# Side-chain swaps in a nanobody against the ribonuclease P protein

The starting design was a 119-residue nanobody that sat against the C-terminal end of its target, the protein component of ribonuclease P from Enterobacterales.

Target sequence: MIMKYRFFFKKKLRLLTFKDFQRVFINKPKTRITFLLKILTIKNTFNFPRLGIIVSKKVSKHAYKRNLIKRLIRESFRLSQYYLLNYDFVIIATLNILKINRLKLIFFLKKMWIKYYF

Starting nanobody: QVQLQESGGGLVQAGGSLRLSCAASGFTSSMYANGWYRQAPGKEREFVAWINAFGITDYADSVKGRFTISRDNAKNTVYLQMNSLKPEDTAVYYCARRERRYGRIRQYWGQGTQVTVSS

A model of the two together, with the target as the first chain:
């Protein structure tokens, strides 16, 4: 039987509630800070990685810009999901994230996720 | 049914070179990572080299610049080129493979191959 890969961003892959994010923040997450992103990770108990995204109004007052950043992060995660270690990821945009163009951000995100591949 | 088989170990003079091979059989996943660990007598098994599921490599500080991991996906074989060998490199070298099975990340080990470096 041929296993067919589907790259859906299913609801189970999402950190949705305050409690979901709090679990990551309070359990001594491994933290990596780059020019564009702050990345918090903890091992989870699931058979899949999970993603939460924070883009504050301090990054941009324009909702459409914040939503674009979130969409790019979600798309890169969605395409990486089967390679990623089973971590909970909280991705926080820095104030610098809009200083690079969309294509450079896409390449940065791909290279970022590869470091968390098994 | 799955198997990892190391080869290429042996006795070598300090300063010499060896190439270890690890052939994988019975594995069906297209997404996998490979690496090498070693264990000297009376010591814990230690990390040597890794190549992740996307081909990014990593090395222990003690072997950087001397050892190179590579992978031939068509042959299901991973290699460790060991140059400038030292007596401290004497150990049983174990091949390791990670892959995702039913959502879980599983790690498999070979039987080991002896490397002995004489002064």

Numbering runs sequentially along each chain and follows no antibody scheme. All structures and outcomes here were computed predictions, and none was measured at the bench.

All three binding loops converged on the target's last residue, Phe118. In CDR1, Ala33 touched that ring and Met31 lay against target Tyr5, Tyr82 and Tyr83. CDR2 covered target Tyr83, Lys110, Ile114, Tyr117 and Phe118. CDR3 also leaned on Phe118 and ran along the target loop from Leu84 to Asn86. This design was the first lead, and each mutant was built on the current lead and compared with it.

## R100Y

Arg100 in CDR3 hydrogen-bonded to target Asn86 and the Leu84 backbone, and rested on Phe118. With tyrosine there, the mutant was predicted to bind worse. It could not be placed reliably, but a single hydroxyl probably could not replace arginine's several hydrogen-bond donors.

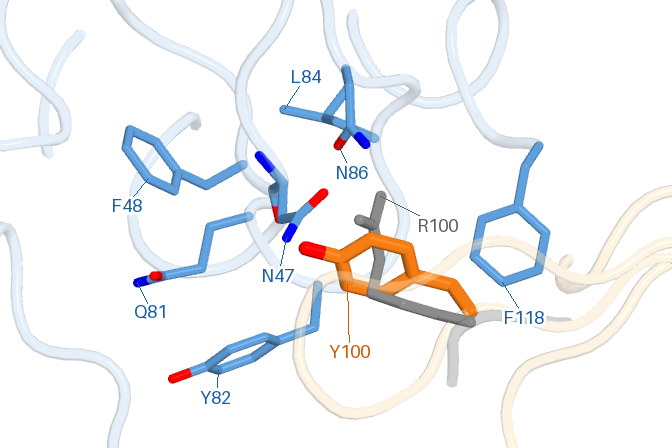
R100Y laid onto the lead's pose, with the old side chain gray, the new one orange and target residues, including Leu84, Asn86 and Phe118, blue. Dashes in these pictures mark polar contacts in a single prediction; some don't hold up in repeat predictions, and the text doesn't count them.

## A53F

Ala53 in CDR2 sat against target Tyr83 and Phe118 and shared a main-chain hydrogen bond with the latter. Phenylalanine left predicted affinity about the same. The ring only grazed Phe118, and binder Phe54 lost target Ile114, while binder Met31 gained Phe118. These shifts did not explain why the losses cost so little.

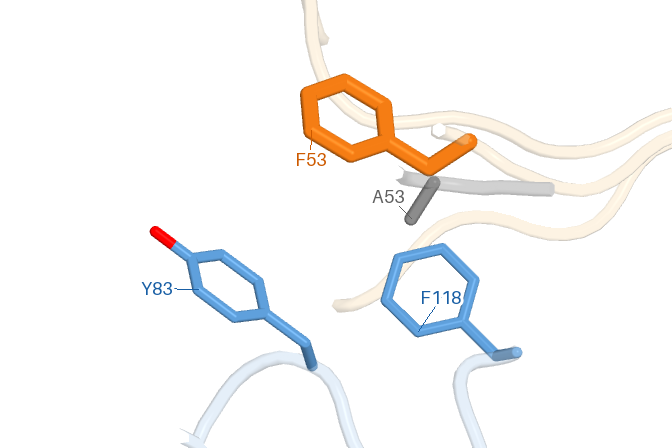
A53F beside target Tyr83 and Phe118.

## G103Y

Tyrosine replaced Gly103 in CDR3, whose backbone hydrogen-bonded to target Asn86. The mutant performed about as well as the current lead in silico. Its pose was uncertain, so how the loop accommodated the ring remained unclear.

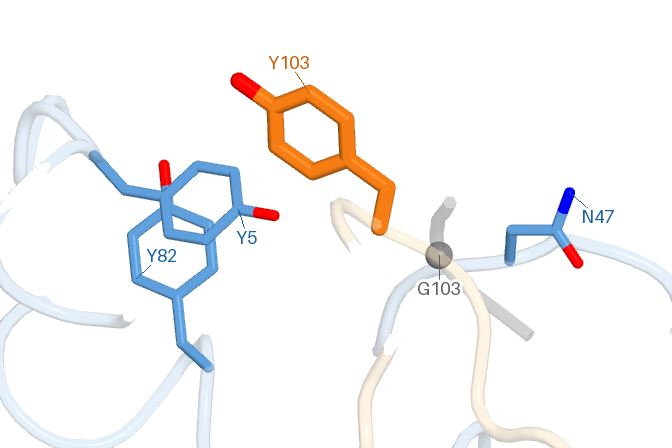
G103Y with target Tyr5, Asn47 and Tyr82.

## A53S

This swap added a hydroxyl to binder Ala53, next to the rings of target Tyr83 and Phe118. Predicted binding was essentially unchanged. No dependable pose emerged to show what the serine did.

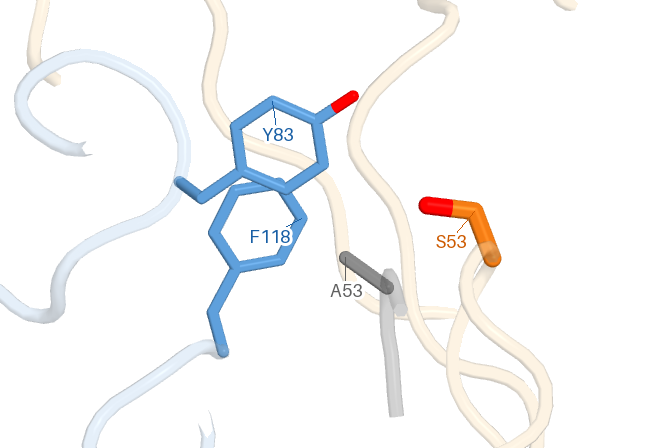
A53S overlaid on the lead's pose, near target Tyr83 and Phe118.

## Y102I

Tyr102 in CDR3, which only brushed target Asn47, became isoleucine. Predicted affinity stayed about level. Isoleucine made no consistent contact with the target, suggesting that this side chain contributed little in either form.

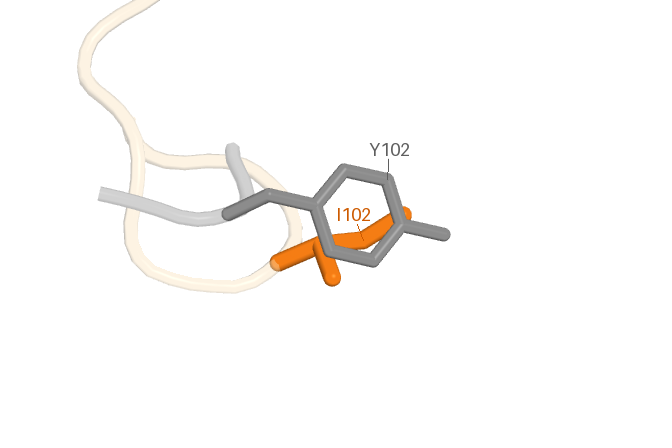
Y102I, with no target residue near enough to draw.

## R98V

Arg98 in CDR3 lay against target Phe118. Swapping it for valine was predicted to impair binding. The mutant's placement was doubtful, though a short, branched side chain plausibly could not lie along the ring as arginine had.

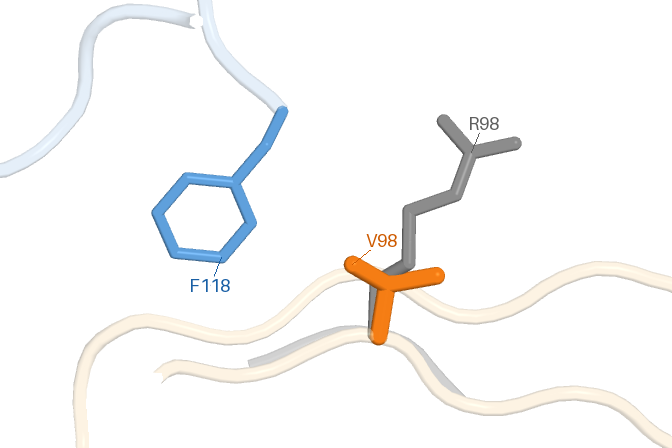
R98V superimposed on the lead's pose, with target Phe118.

## A53V

Valine added two methyl groups to binder Ala53, where it met target Tyr83 and Phe118. This mutant was predicted to bind better and became the current lead. Val53 kept both contacts and the main-chain hydrogen bond and also reached target Tyr117, although binder Ile105 came off Phe118. Valine seemed to suit this aromatic corner by offering more nonpolar surface than alanine or serine without the bulk of phenylalanine.

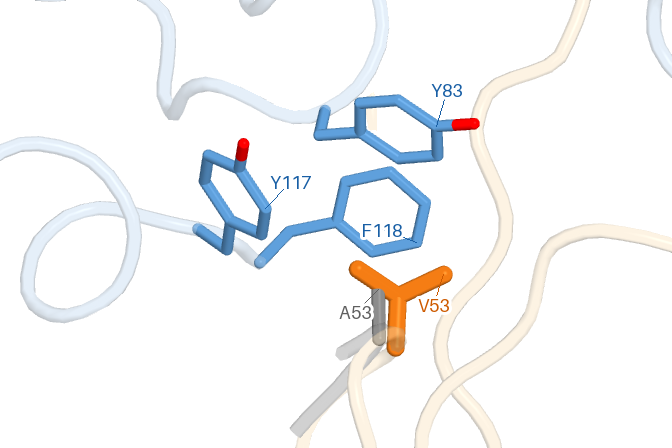
A53V among target Tyr83, Tyr117 and Phe118.

## V53P

Proline replaced binder Val53, which touched target Tyr83, Tyr117 and Phe118 and bonded to the Phe118 backbone. Predicted affinity was lower, so valine stayed. Pro53 kept only its packing against Phe118, a ring that binder Ile105 also regained. Proline has no amide hydrogen to donate, but the phenylalanine mutant had lost the same bond without penalty, so proline's constraint on the loop may also have mattered.

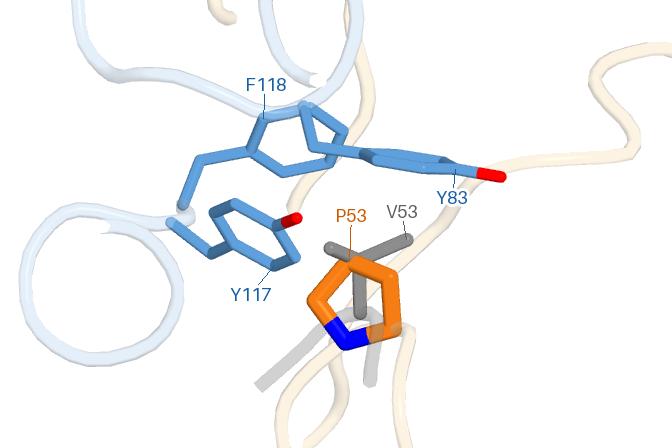
V53P with target Tyr83, Tyr117 and Phe118.

## E99D

Glu99 in CDR3, in only glancing contact with target Phe118, was shortened to aspartate. The mutant outperformed the current lead in silico, and the swap was kept alongside Val53. Asp99 touched the ring just as lightly, and binder Arg100 lost a hydrogen bond that it had made to the target Tyr82 backbone in the preceding lead. The contacts did not account for the gain.

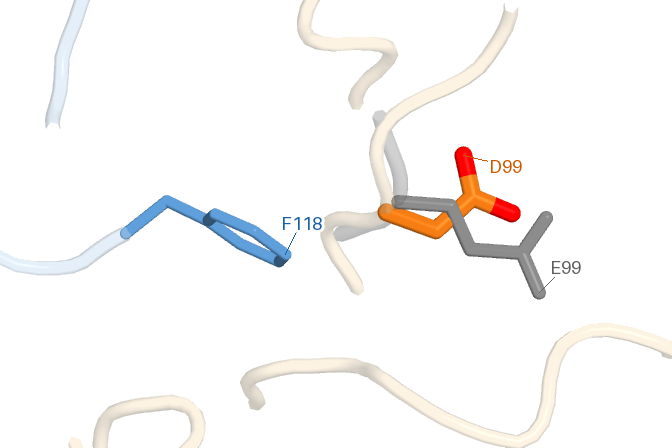
E99D near target Phe118.

## I56S

Ile56 in CDR2 rested against target Ile114. Exchanging it for serine was predicted to improve binding, and this mutant took over as the current lead. Ser56 hardly reached Ile114, and binder Phe54 lost a contact with target Tyr83. However, binder Asn52 now met target Tyr117, and binder Arg100 recovered its bond to the Tyr82 backbone. The smaller side chain may have let its neighbors settle more favorably.

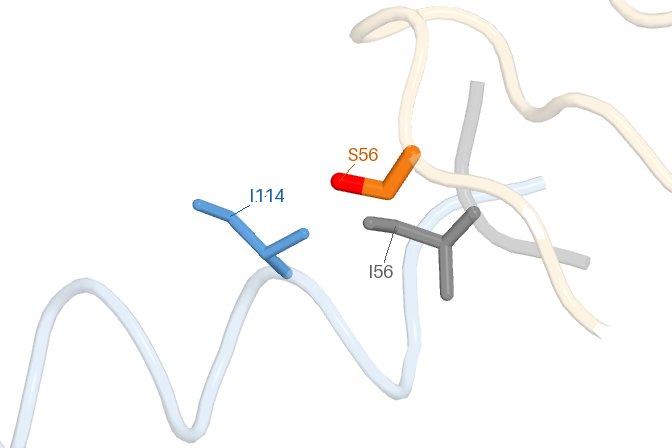
I56S next to target Ile114.

## G103A

Alanine put a methyl group on binder Gly103, the backbone partner of target Asn86. Predicted affinity was far lower. The hydrogen bond disappeared, and Ala103 merely skimmed target Asn47. That loss may have contributed, but a simple lack of room was a poor explanation, since tyrosine had been tolerated in an earlier lead, albeit with an uncertain pose.

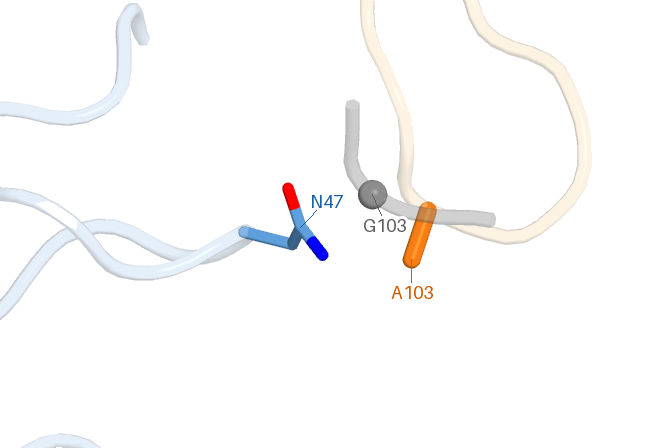
G103A beside target Asn47.

## R100W

Binder Arg100 now bonded to target Asn86 and the backbones of Tyr82 and Leu84, while lying on Phe118. The tryptophan mutant was predicted to bind far worse.

Trp100 touched target Met1, Ile2, Tyr5, Tyr82 and Phe118, but kept only the hydrogen bond to Tyr82. Elsewhere in the binder, Phe54 gained target Tyr83 as Val53 lost it, Arg98 left Phe118, and Gly103 lost its bond to Asn86. Broad nonpolar contact apparently could not make up for the disrupted polar network.

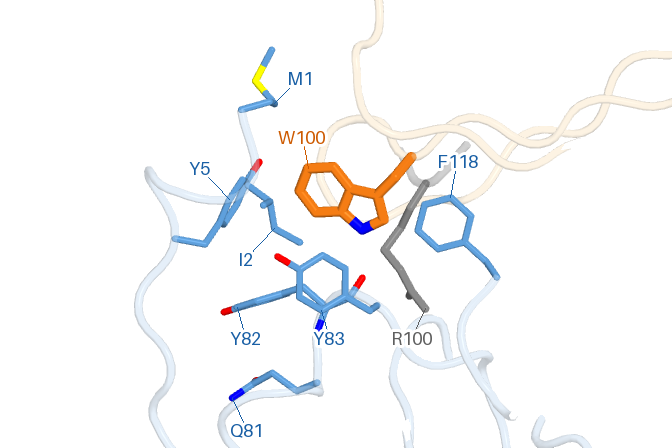
R100W with target residues including Met1, Ile2, Tyr5, Tyr82 and Phe118.

## F54V

Phe54 in CDR2, which covered target Ile114 and Tyr117, was changed to valine. Predicted affinity was higher, and the swap was carried forward. Val54 touched the same two residues, so the contacts gave no clear reason. A compact hydrophobic group may simply have fitted that surface more easily than a ring.

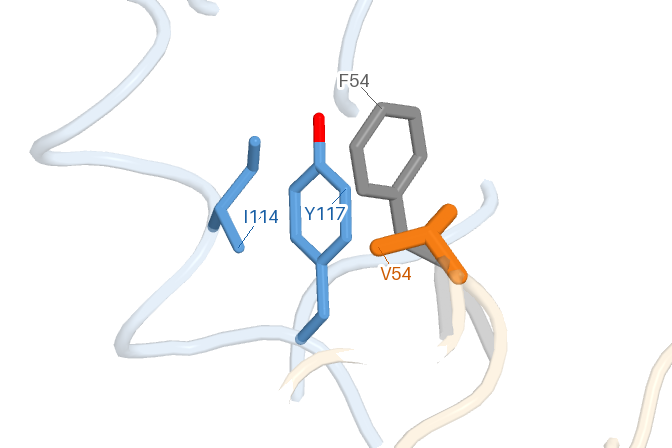
F54V against target Ile114 and Tyr117.

## R100N

Asparagine replaced binder Arg100, which engaged target Tyr82, Leu84, Asn86 and Phe118. The mutant underperformed the current lead in silico. Asn100 still touched Phe118 but made none of the hydrogen bonds. Taken with tyrosine and tryptophan, this suggested that the site needed both arginine's reach and its array of donors, which are well suited to backbone carbonyls.

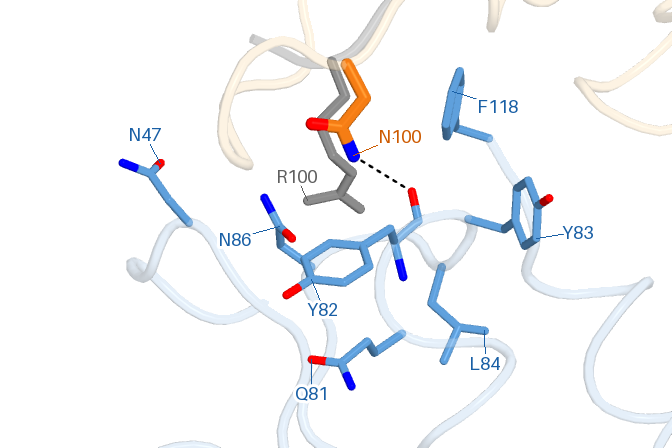
R100N with target residues including Tyr82, Leu84, Asn86 and Phe118.

## R98F

Binder Arg98, lying against target Phe118, was swapped for phenylalanine. This was predicted to impair binding severely. The two rings scarcely met. Binder Trp50 and Ile105 contacted Phe118 instead, and Ile105 let go of target Leu85. Both valine and phenylalanine lacked arginine's flexible stem and positive charge, either of which might have mattered beside an aromatic residue at the chain's end.

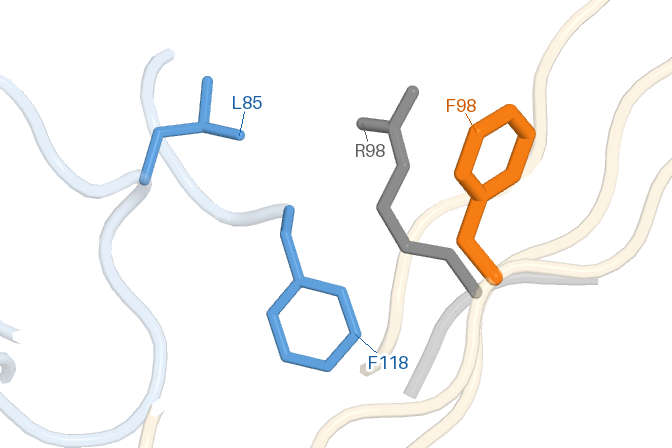
R98F with target Leu85 and Phe118.

## R104N

Arg104 in CDR3 made only light contact with target Asn47 and Asn86. Asparagine made little difference to predicted binding and was not kept. It brushed the same residues, while the backbone of binder Tyr102 gained a hydrogen bond to Asn47. The side chain at 104 appeared to be peripheral.

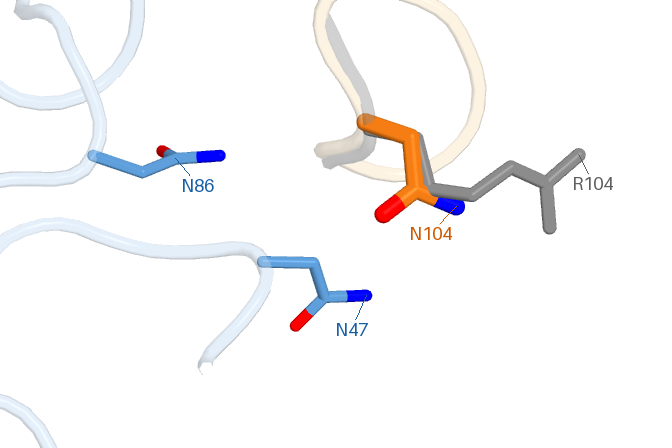
R104N near target Asn47 and Asn86.

## I105L

Ile105 in CDR3, which sat on target Leu85, became its isomer leucine. The mutant roughly matched the current lead in silico, and isoleucine stayed. Leu105 reached both Leu85 and Phe118, but either aliphatic shape seemed adequate for this nonpolar patch.

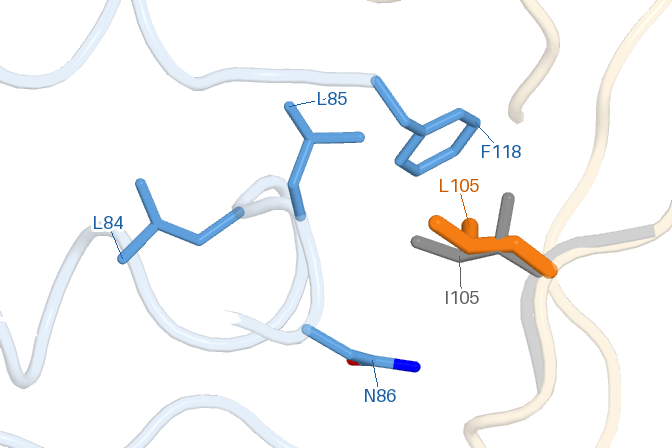
I105L with target Leu84, Leu85, Asn86 and Phe118.

## N52D

Asn52 in CDR2 hydrogen-bonded to the backbone of target Ile114 and leaned on Tyr117. With aspartate, the mutant was predicted to bind much worse. Asp52 lost the bond and only grazed target Ile114, Tyr117 and Phe118, although binder Met31 picked up target Tyr82 and binder Ile105 picked up Phe118. The likely cause was that asparagine's amide could donate a hydrogen bond to a backbone carbonyl, whereas a carboxylate could not and brought a negative charge close to it.

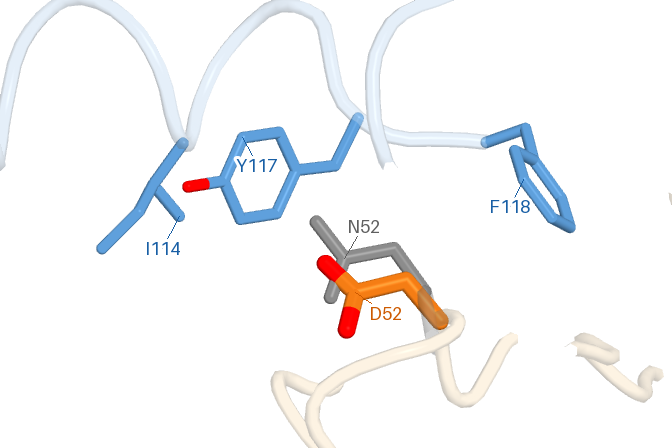
N52D with target Ile114, Tyr117 and Phe118.

## A53V+F54V+I56S+E99D

The best design overall carried A53V+F54V+I56S+E99D. It was predicted to bind far better than the starting nanobody, and its interface was modelled with confidence.

Final nanobody: QVQLQESGGGLVQAGGSLRLSCAASGFTSSMYANGWYRQAPGKEREFVAWINVVGSTDYADSVKGRFTISRDNAKNTVYLQMNSLKPEDTAVYYCARRDRRYGRIRQYWGQGTQVTVSS

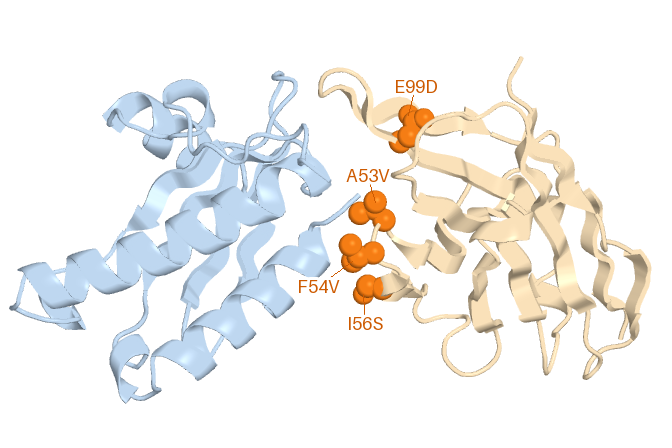
The whole final complex, with the target pale blue, the binder pale orange and the side chains changed by A53V+F54V+I56S+E99D as orange spheres.

## What this target wants from a binder

The predictions favored a binder that surrounded target Phe118 and hydrogen-bonded to the exposed backbone nearby. On the binder, that meant arginine at 100 to reach target Tyr82, Leu84 and Asn86, arginine at 98 against Phe118, and asparagine at 52 to bond to Ile114. Binder Gly103 supplied a further backbone bond to Asn86, though the evidence for needing glycine was mixed.

Against the nonpolar surface of target Tyr83, Ile114, Tyr117 and Phe118, the predictions preferred compact valines at binder positions 53 and 54, with a small serine at 56. Aspartate was favored over glutamate at 99 for no evident reason, while 102, 104 and 105 each tolerated the one swap tried.

The binder changes to avoid, on these predictions, were aromatic or shorter replacements for Arg98 and Arg100, aspartate at 52, proline at 53 and alanine at 103. No newly introduced aromatic ring improved predicted binding, even on a target surface so rich in them.